Designing a nanobody against an archaeal 4Fe-4S dicluster protein

The surface this nanobody covers is made of short strands rich in isoleucine and valine, bordered by loops that carry a tyrosine and a run of three acidic residues. It belongs to a 4Fe-4S dicluster domain-containing protein from a Thorarchaeota archaeon. All structures here are computed, and every effect on binding is a judgment drawn from a model's rating of the interface, with nothing measured.

Target sequence: MPKKAKRIIVDTKLCKGCHICISVCPYGVLRKDDEVDNRGFFLPIVYDLEACKVCRLCEMECPDFAICVVE

Starting nanobody: QVQLAETGGGLVQPGGARTLSCAASESLSSLRKVGWYRQAPGKPRELVAEIRRDGTINYGDSLKGRFTISRDNAANTVNLQMNNLAPEDTALYYCNALLNEEITLYLYWGQGTQVTVSS

This is the structural model for those sequences.
């Protein structure tokens, strides 16, 4: 049975906009924002939660510990 | 989270007009932006129009003034007026909305409404 994510949390106070999470996601769940935040970073957005397969690559690869997947 | 419901799709004759409506389960004032996208078979999803909370509007490149996005705060809907429709406008049209869910930016999508322009 495929796993389903209830939500993905990106803590925008911890995230520094490196976008590793976007590049490692094989399912297109995350996209880069088109506006900078108040620190000047283009933050990731949860673009298509329904496409998430709960592989947790984004979670494991984030150097700032800013993203997690919630089942 | 926000739920989005598109209405107004269907079959249209070439040169015809149609208005799509997107009803949101949350107040439009809580949404950073609301947009319309479309996807034709075998093609990537493309921007049709979006309207930001401050009223700034952005249109997709291929639409050249035939489509108008507007916000109806009383009805809590975002509407897409489409004029002079052609077979190339045949697609599944999706509403989406961007908002903060506490600390995370989420883009929510509706189920889509099919617009088919007959040949």
């Amino acid at each position: 049975m495929p796993k389903k994510a209830k939500r993905i949390i990106v803590d925008t106070k911890l995230c520094k906009g490196c976008h590793i999470c976007i590049s490692v996601c094989p399912y297109g769940v995350l996209r880069k924002d088109d506006e900078v935040d108040n620190r000047g970073f283009f933050l990731p957005i949860v673009y298509d939660l329904e496409a998430c397969k709960v592989c947790r690559l984004c979670e494991m690869e984030c150097p700032d510990f800013a993203i997690c997947v919630v089942e | 989270q926000v739920q989005l419901a598109e209405t107004g799709g269907g079959l249209v004759q070439p040169g015809g007009a149609r208005t799509l409506s997107c009803a949101a389960s949350e107040s439009l004032s809580s949404l950073r932006k609301v947009g319309w996208y479309r996807q034709a078979p075998g093609k990537p999803r493309e921007l049709v129009a979006e309207i930001r909370r401050d009223g700034t509007i952005n249109y997709g490149d291929s639409l050249k003034g035939r489509f108008t996005i507007s916000r109806d705060n009383a009805a809590n809907t975002v509407n897409l007026q489409m004029n002079n429709l052609a077979p190339e406008d045949t697609a599944l049209y999706y509403c989406n909305a961007l908002l903060n869910e506490e600390i995370t930016l989420y883009l929510y999508w509706g189920q889509g409404t099919q617009v088919t322009v007959s040949s």

Residues are numbered sequentially along each chain, without an antibody numbering scheme. At the start, the binder's CDR3 loop lies along the target's strands at Ile8 to Val10 and Ile45 to Val46, while its framework residue Trp109 rests on the target's Tyr47. The binder's Arg32 and Lys33 in CDR1 and Arg52 in CDR2 face the target's acidic Asp33, Asp34 and Glu35. Each mutant makes one replacement in the binder and is compared with the running best, initially the starting design.

What happens with leucine in place of Tyr106, a CDR3 residue that hydrogen-bonds to the backbone of the target's Ile8 and packs against its Val46?

Prediction: Affinity decreases, and the starting design remains the running best. The model cannot place this mutant with confidence, so its contacts are unknown. Leucine has neither a ring nor a hydroxyl, and either loss could matter.

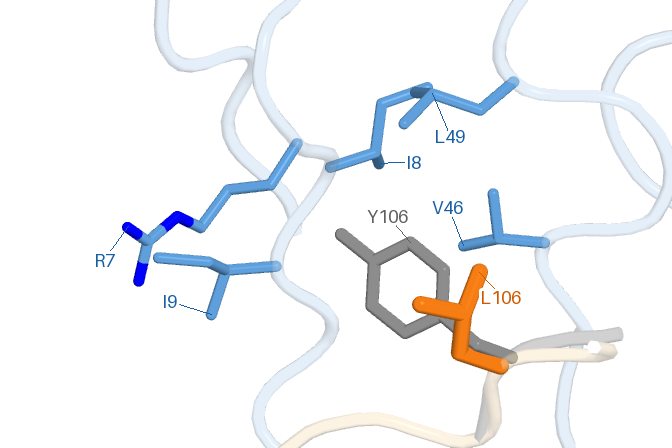
Leucine in place of Tyr106 near the target's Arg7, Ile8 and Val46, with the old side chain gray, the new one orange and target residues blue. Here and below, any dashes link polar atoms that lie close in one sampled model; only those that persist from model to model count as bonds in the text.

How does the binder fare with glycine in place of Ile103, which lies in CDR3 against the target's Ile9 and Asp11?

Prediction: Affinity increases, and this mutant becomes the running best. Glycine gives up that packing and only grazes the target's Val10 and Thr12. Less bulk or a more flexible backbone may let the neighboring CDR3 residues settle better.

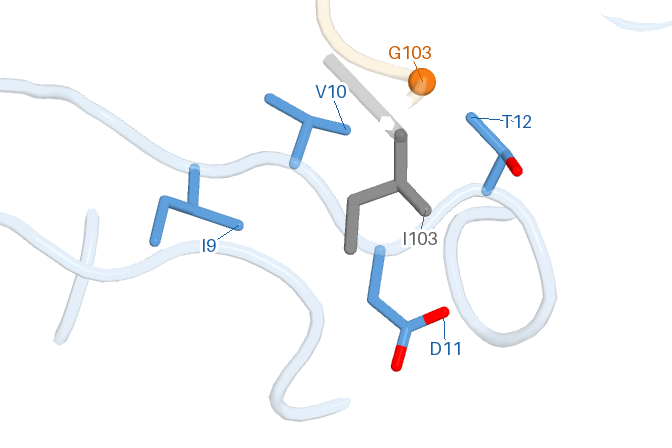
Glycine in place of Ile103, beside the target's Ile9, Val10, Asp11 and Thr12.

What about isoleucine in place of Leu105? This CDR3 leucine touches the target's Asp33 and Ile45 and makes a backbone-to-backbone hydrogen bond with its Val46.

Prediction: Affinity is essentially unchanged, so Leu105 stays. Isoleucine keeps the Ile45 contact and the backbone bond but misses Asp33, and the binder's Leu98 stops packing on Ile45. The exact branching of the side chain seems to matter little.

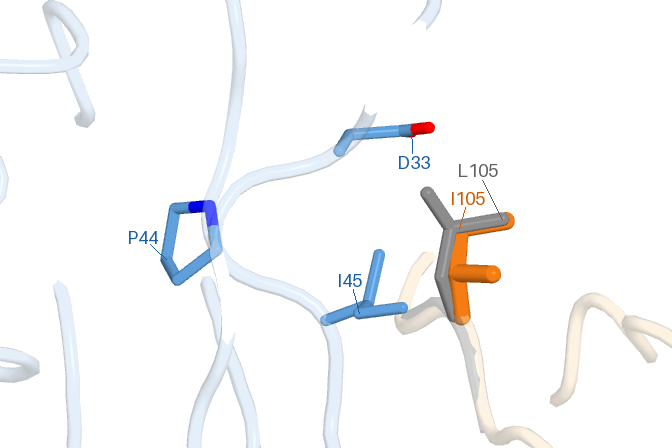
Isoleucine in place of Leu105, with the target's Asp33, Pro44 and Ile45.

Thr104 in CDR3 packs against the target's Val10 and hydrogen-bonds to its backbone. What follows from methionine in place of Thr104?

Prediction: Affinity decreases sharply, and threonine is kept. No reliable bound arrangement emerges. Methionine is longer and has no hydroxyl, so it probably cannot reproduce threonine's close polar contact.

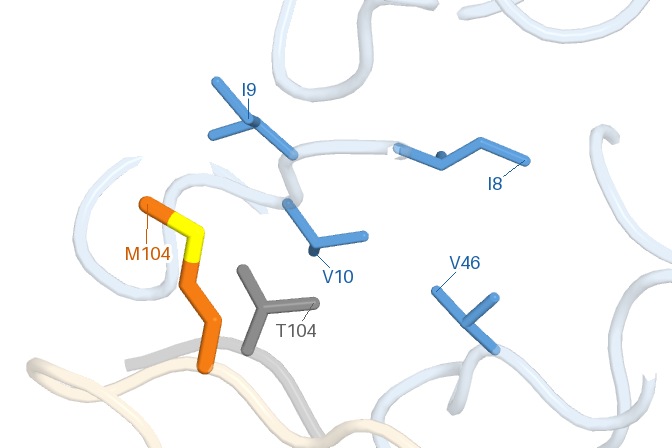
Methionine in place of Thr104, near the target's Ile8, Ile9, Val10 and Val46.

And with glutamate in place of Thr104, a charged side chain at that same contact with the target's Val10?

Prediction: There is again a large decrease in affinity, and the mutant is set aside. Its position on the target is also uncertain. Both replacements are longer than threonine and lack its hydroxyl, which suggests that polarity alone is not enough.

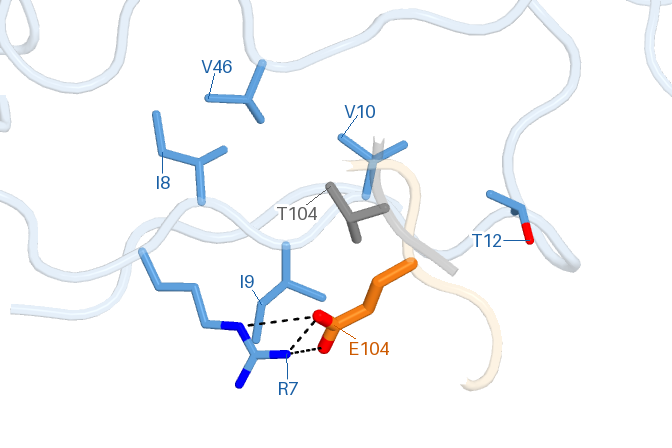
Glutamate in place of Thr104, with target residues including Arg7, Val10 and Thr12.

Leu107 in CDR3 pairs its backbone with the target's Val46 and leans on its Tyr47. What is the effect of alanine in place of Leu107?

Prediction: Affinity increases, and Ala107 joins Gly103 in the running best. Both contacts survive. A backbone hydrogen bond needs no large side chain, and a methyl group may fit more easily beside Tyr47, though the contacts alone do not explain the gain.

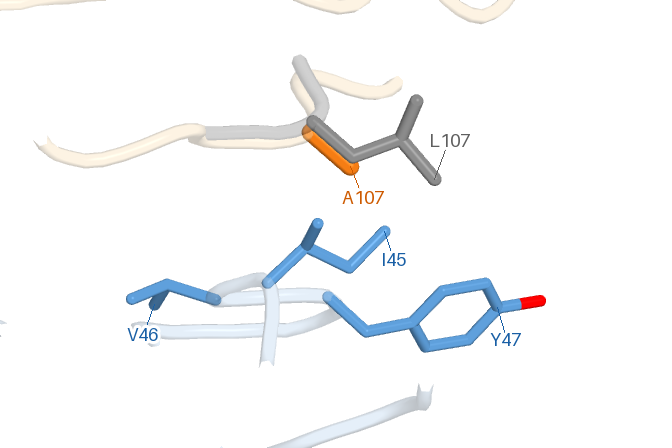
Alanine in place of Leu107, next to the target's Ile45, Val46 and Tyr47.

What does alanine in place of Leu105 do, where the leucine now touches the target's Ile45 and shares a backbone bond with its Val46?

Prediction: An increase in affinity makes this the running best. Alanine preserves both contacts, while the binder's Arg32 loses its salt bridge to the target's Asp34 and its packing on Glu35. Perhaps a smaller side chain lets the two backbones pair more comfortably.

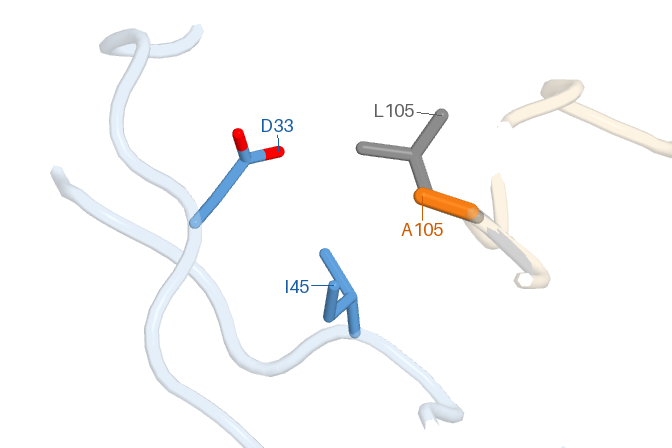
Alanine in place of Leu105, with the target's Asp33 and Ile45.

How about serine in place of Ala105, adding a hydroxyl to the residue that meets the target's Ile45 and Val46?

Prediction: Affinity holds about level, and alanine stays. Serine makes the same contacts, and the binder's Leu98 regains its packing on Ile45. Small size appears to count for more here than a purely nonpolar surface.

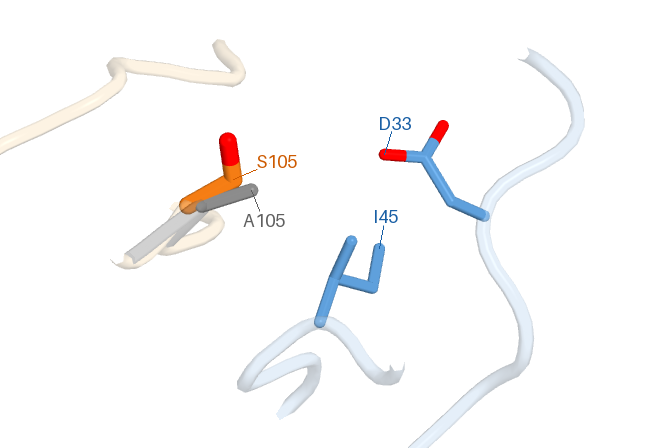
Serine in place of Ala105, with the target's Asp33 and Ile45.

In the running best, Tyr106 hydrogen-bonds to the target's Arg7 and Ile8 backbone and packs against Arg7 and Val46. What does leucine in place of Tyr106 do in this setting?

Prediction: Affinity decreases, so tyrosine remains. Leucine retains only the Val46 contact. The binder's Thr104 shifts its hydrogen bond from the backbone of the target's Val10 to that of Pro44, and Arg32 regains the target's Asp34. Tyrosine likely helps hold CDR3 against the Arg7 to Val10 strand.

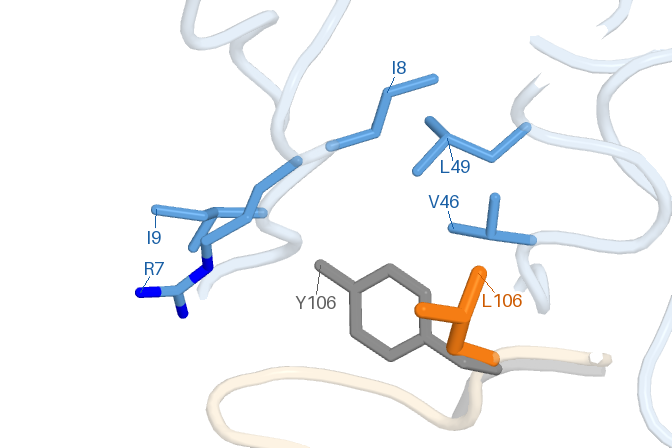
Leucine in place of Tyr106, among the target's Arg7, Ile8, Val46 and Leu49.

Leu98 in CDR3 only brushes the target's Ile45. What comes of arginine in place of Leu98?

Prediction: Affinity decreases steeply, and leucine is retained. Arginine does pack on Ile45, but it forms no salt bridge with the target's acidic loop. An unpaired charge against a nonpolar surface could cost more than the packing returns.

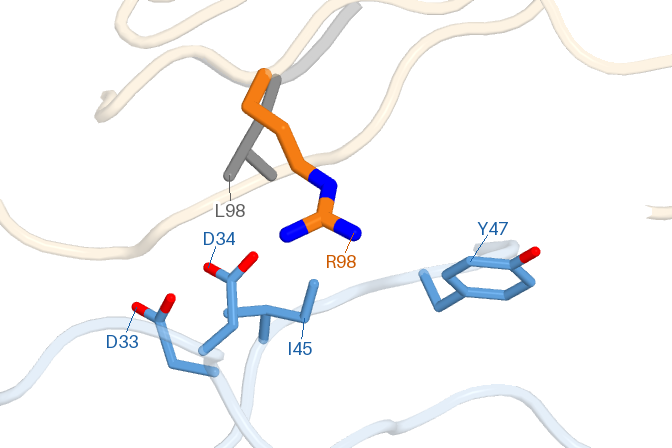
Arginine in place of Leu98, with the target's Asp33, Asp34, Ile45 and Tyr47.

What happens with tyrosine in place of Arg32, the CDR1 residue that forms salt bridges with the target's Asp33 and Glu35?

Prediction: A large decrease in affinity leaves the running best as it was. Tyrosine hydrogen-bonds to Asp33 and packs against it. The binder's Lys33 picks up salt bridges to Asp33 and Glu35, and its Leu98 packs on the target's Ile45, but these apparently cannot make up for the arginine.

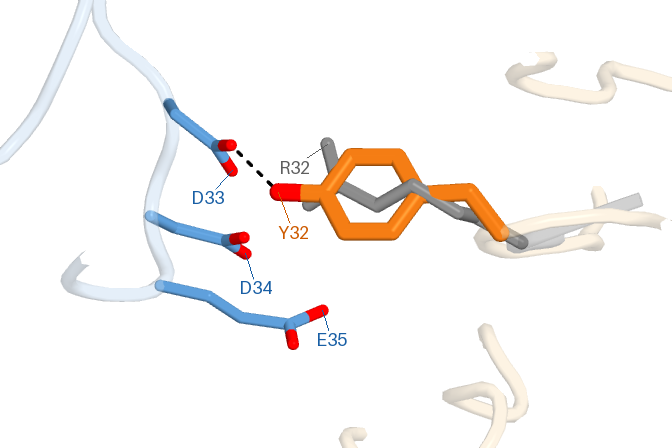
Tyrosine in place of Arg32, facing the target's Asp33, Asp34 and Glu35.

And lysine in place of Arg32, which keeps a positive charge facing the target's Asp33 and Glu35?

Prediction: Here too affinity decreases greatly, and arginine stays. Lysine pairs with Asp33 alone. Arginine's broad guanidinium group can span two carboxylates, and that reach seems to matter beyond the charge itself.

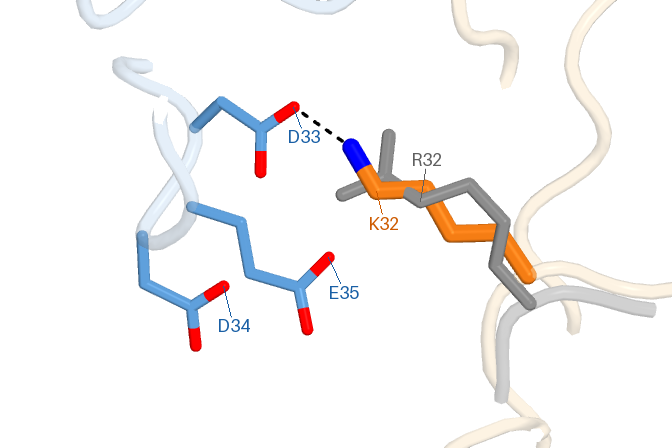
Lysine in place of Arg32, facing the target's Asp33, Asp34 and Glu35.

Gly103 makes only glancing contact with the target's Thr12. How does leucine in place of Gly103 fare?

Prediction: Affinity decreases by a wide margin, so glycine is kept. Leucine packs on the target's Ile9, as the original isoleucine did. Both trail glycine, suggesting that room or backbone freedom is worth more here than that contact.

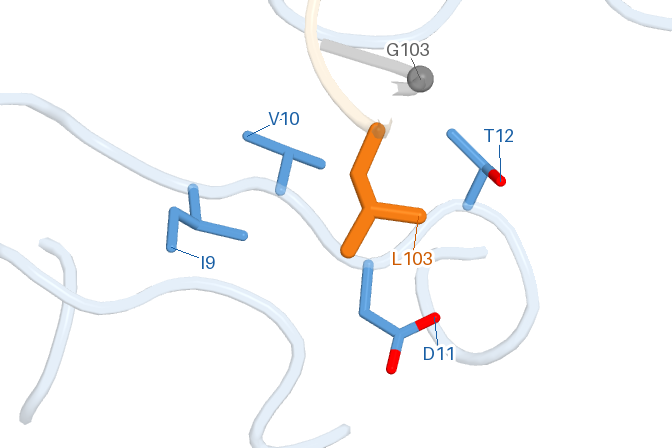
Leucine in place of Gly103, beside the target's Ile9, Val10, Asp11 and Thr12.

What is the effect of glutamine in place of Leu98, at its light contact with the target's Ile45?

Prediction: Affinity decreases, and the mutant is dropped. Glutamine touches Ile45 just as lightly, so the contacts offer no explanation. Taken with the larger loss for arginine, this hints that a nonpolar residue is preferred, perhaps to support CDR3 itself.

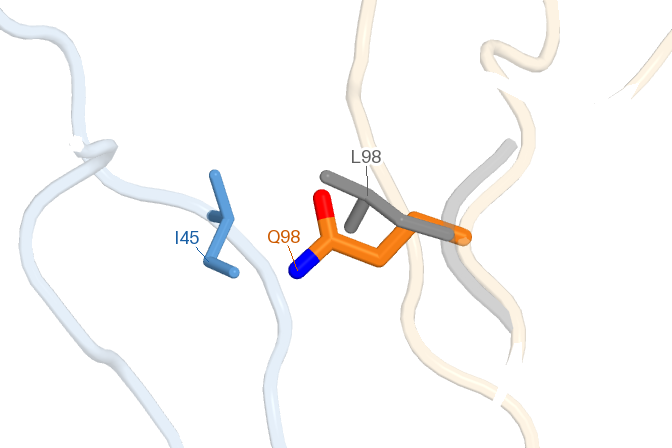
Glutamine in place of Leu98, near the target's Ile45.

Arg52 in CDR2 forms salt bridges with the target's Asp34 and Glu35. What follows from lysine in place of Arg52?

Prediction: Affinity shows no real change, and the running best keeps arginine. Lysine makes both salt bridges, which probably explains why a swap that is costly at position 32 is tolerated here.

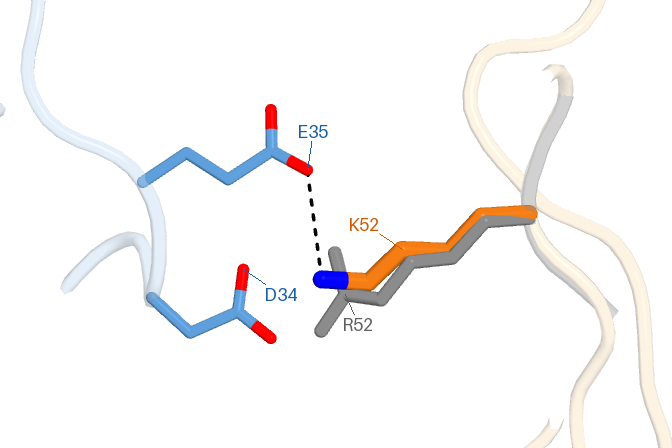
Lysine in place of Arg52, with the target's Asp34 and Glu35.

What about glutamate in place of Tyr106, whose side chain engages the target's Arg7, Ile8 and Val46?

Prediction: Affinity decreases heavily, and Tyr106 stays. Glutamate touches only Val46 and forms no salt bridge with Arg7, although the binder's Arg32 regains the target's Asp34. The likely cost is an unpaired charge beside a valine, on top of the lost tyrosine contacts.

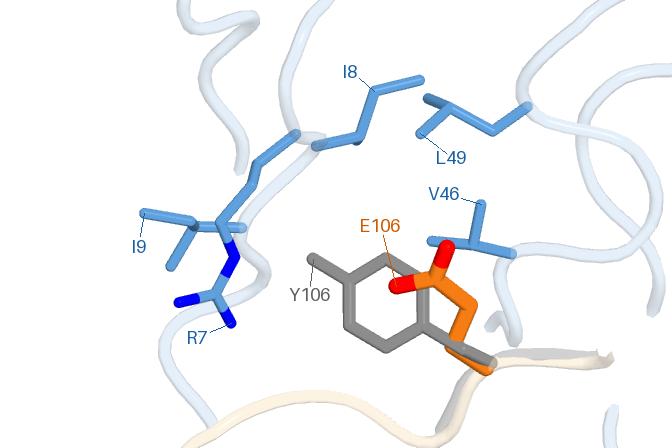
Glutamate in place of Tyr106, among the target's Arg7, Ile8, Val46 and Leu49.

Tyr106 both packs against the target's Arg7 and Val46 and hydrogen-bonds to its Arg7 and Ile8. What happens with phenylalanine in place of Tyr106, which removes only the hydroxyl?

Prediction: The decrease in affinity is large, and tyrosine is retained. The ring still packs on Arg7 and Val46, and the binder's Leu98 packs on the target's Ile45, but both hydrogen bonds vanish. This points to the hydroxyl as important, though the contacts do not explain why leucine loses less.

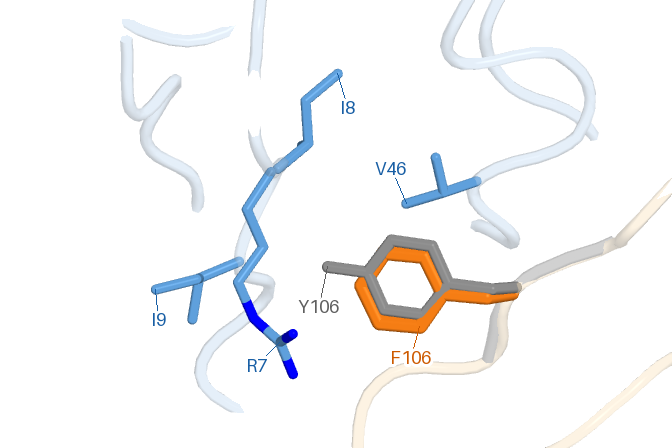
Phenylalanine in place of Tyr106, with the target's Arg7, Ile8, Ile9 and Val46.

How does the binder do with leucine in place of Arg32, a nonpolar residue at the salt bridges to the target's Asp33 and Glu35?

Prediction: Affinity decreases sharply, and the running best stands. The model finds no trustworthy placement for this mutant. Leucine can pair with neither carboxylate, which fits the idea that this position needs to bridge both.

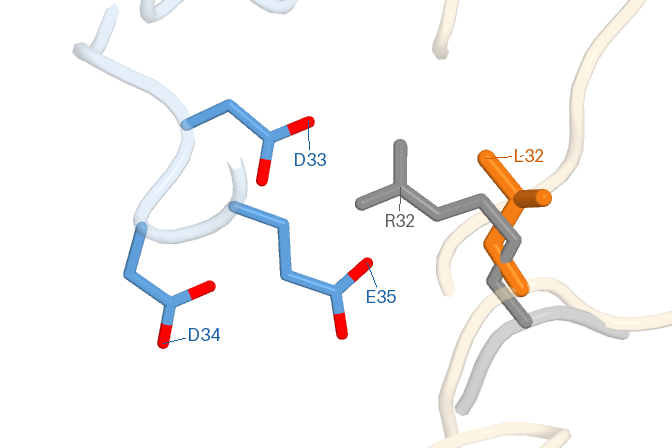
Leucine in place of Arg32, near the target's Asp33, Asp34 and Glu35.

What does lysine in place of Tyr106 do to the contacts with the target's Arg7, Ile8 and Val46?

Prediction: Affinity decreases greatly, so tyrosine remains. Lysine packs on the target's Val46 and Leu49 but loses Arg7 and Ile8. As with leucine, the binder's Thr104 moves its hydrogen bond from the target's Val10 to Pro44, and Arg32 regains Asp34. Repulsion from Arg7 may add to the loss of tyrosine's hydrogen bonds.

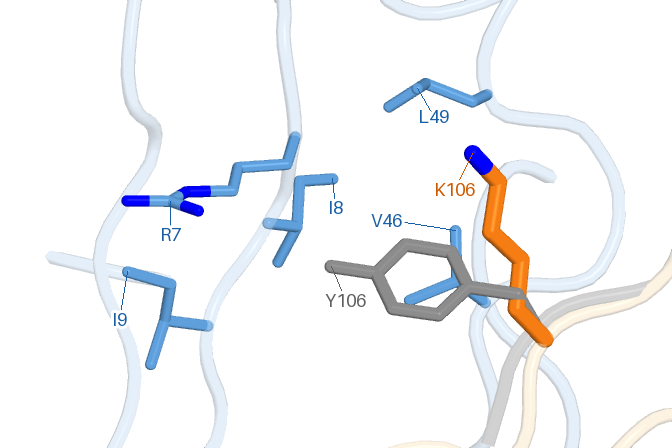
Lysine in place of Tyr106, among the target's Arg7, Ile8, Val46 and Leu49.

The best design overall carries glycine in place of Ile103, alanine in place of Leu105 and alanine in place of Leu107. Its predicted affinity is far above that of the starting nanobody, and its interface is modelled with confidence.

Final nanobody: QVQLAETGGGLVQPGGARTLSCAASESLSSLRKVGWYRQAPGKPRELVAEIRRDGTINYGDSLKGRFTISRDNAANTVNLQMNNLAPEDTALYYCNALLNEEGTAYAYWGQGTQVTVSS

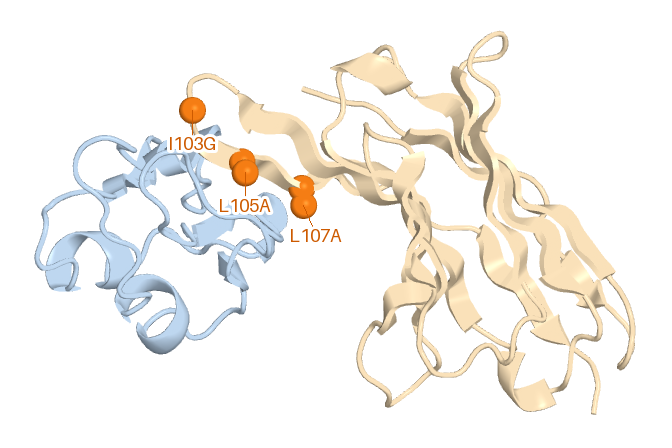
The whole final complex, with the target pale blue, the binder pale orange and the side chains that differ from the start as orange spheres.

Along this target's strands, the predictions favor a CDR3 with a few precise hydrogen bonds and little surplus bulk. The binder's Thr104 bonds to the backbone of the target's Val10, and its Tyr106 reaches the target's Arg7 and Ile8. Around them, glycine suits position 103, alanine or serine suits 105, and alanine suits 107, with the latter two positions pairing through their backbones with the target's Val46. Leucine is favored at 98 despite its light contact.

At the target's acidic loop, the predictions favor arginine at binder position 32, spanning Asp33 and Glu35, and either arginine or lysine at 52. The binder's Lys33 and Trp109 also make contacts, and its Glu50 sits near the like-charged Asp34 of the target, but none of these three is tested. The changes to avoid, by these predictions, are bulk at 103, long side chains at 104, polar or charged residues at 98, and giving up either Tyr106 or Arg32, even for a close chemical relative.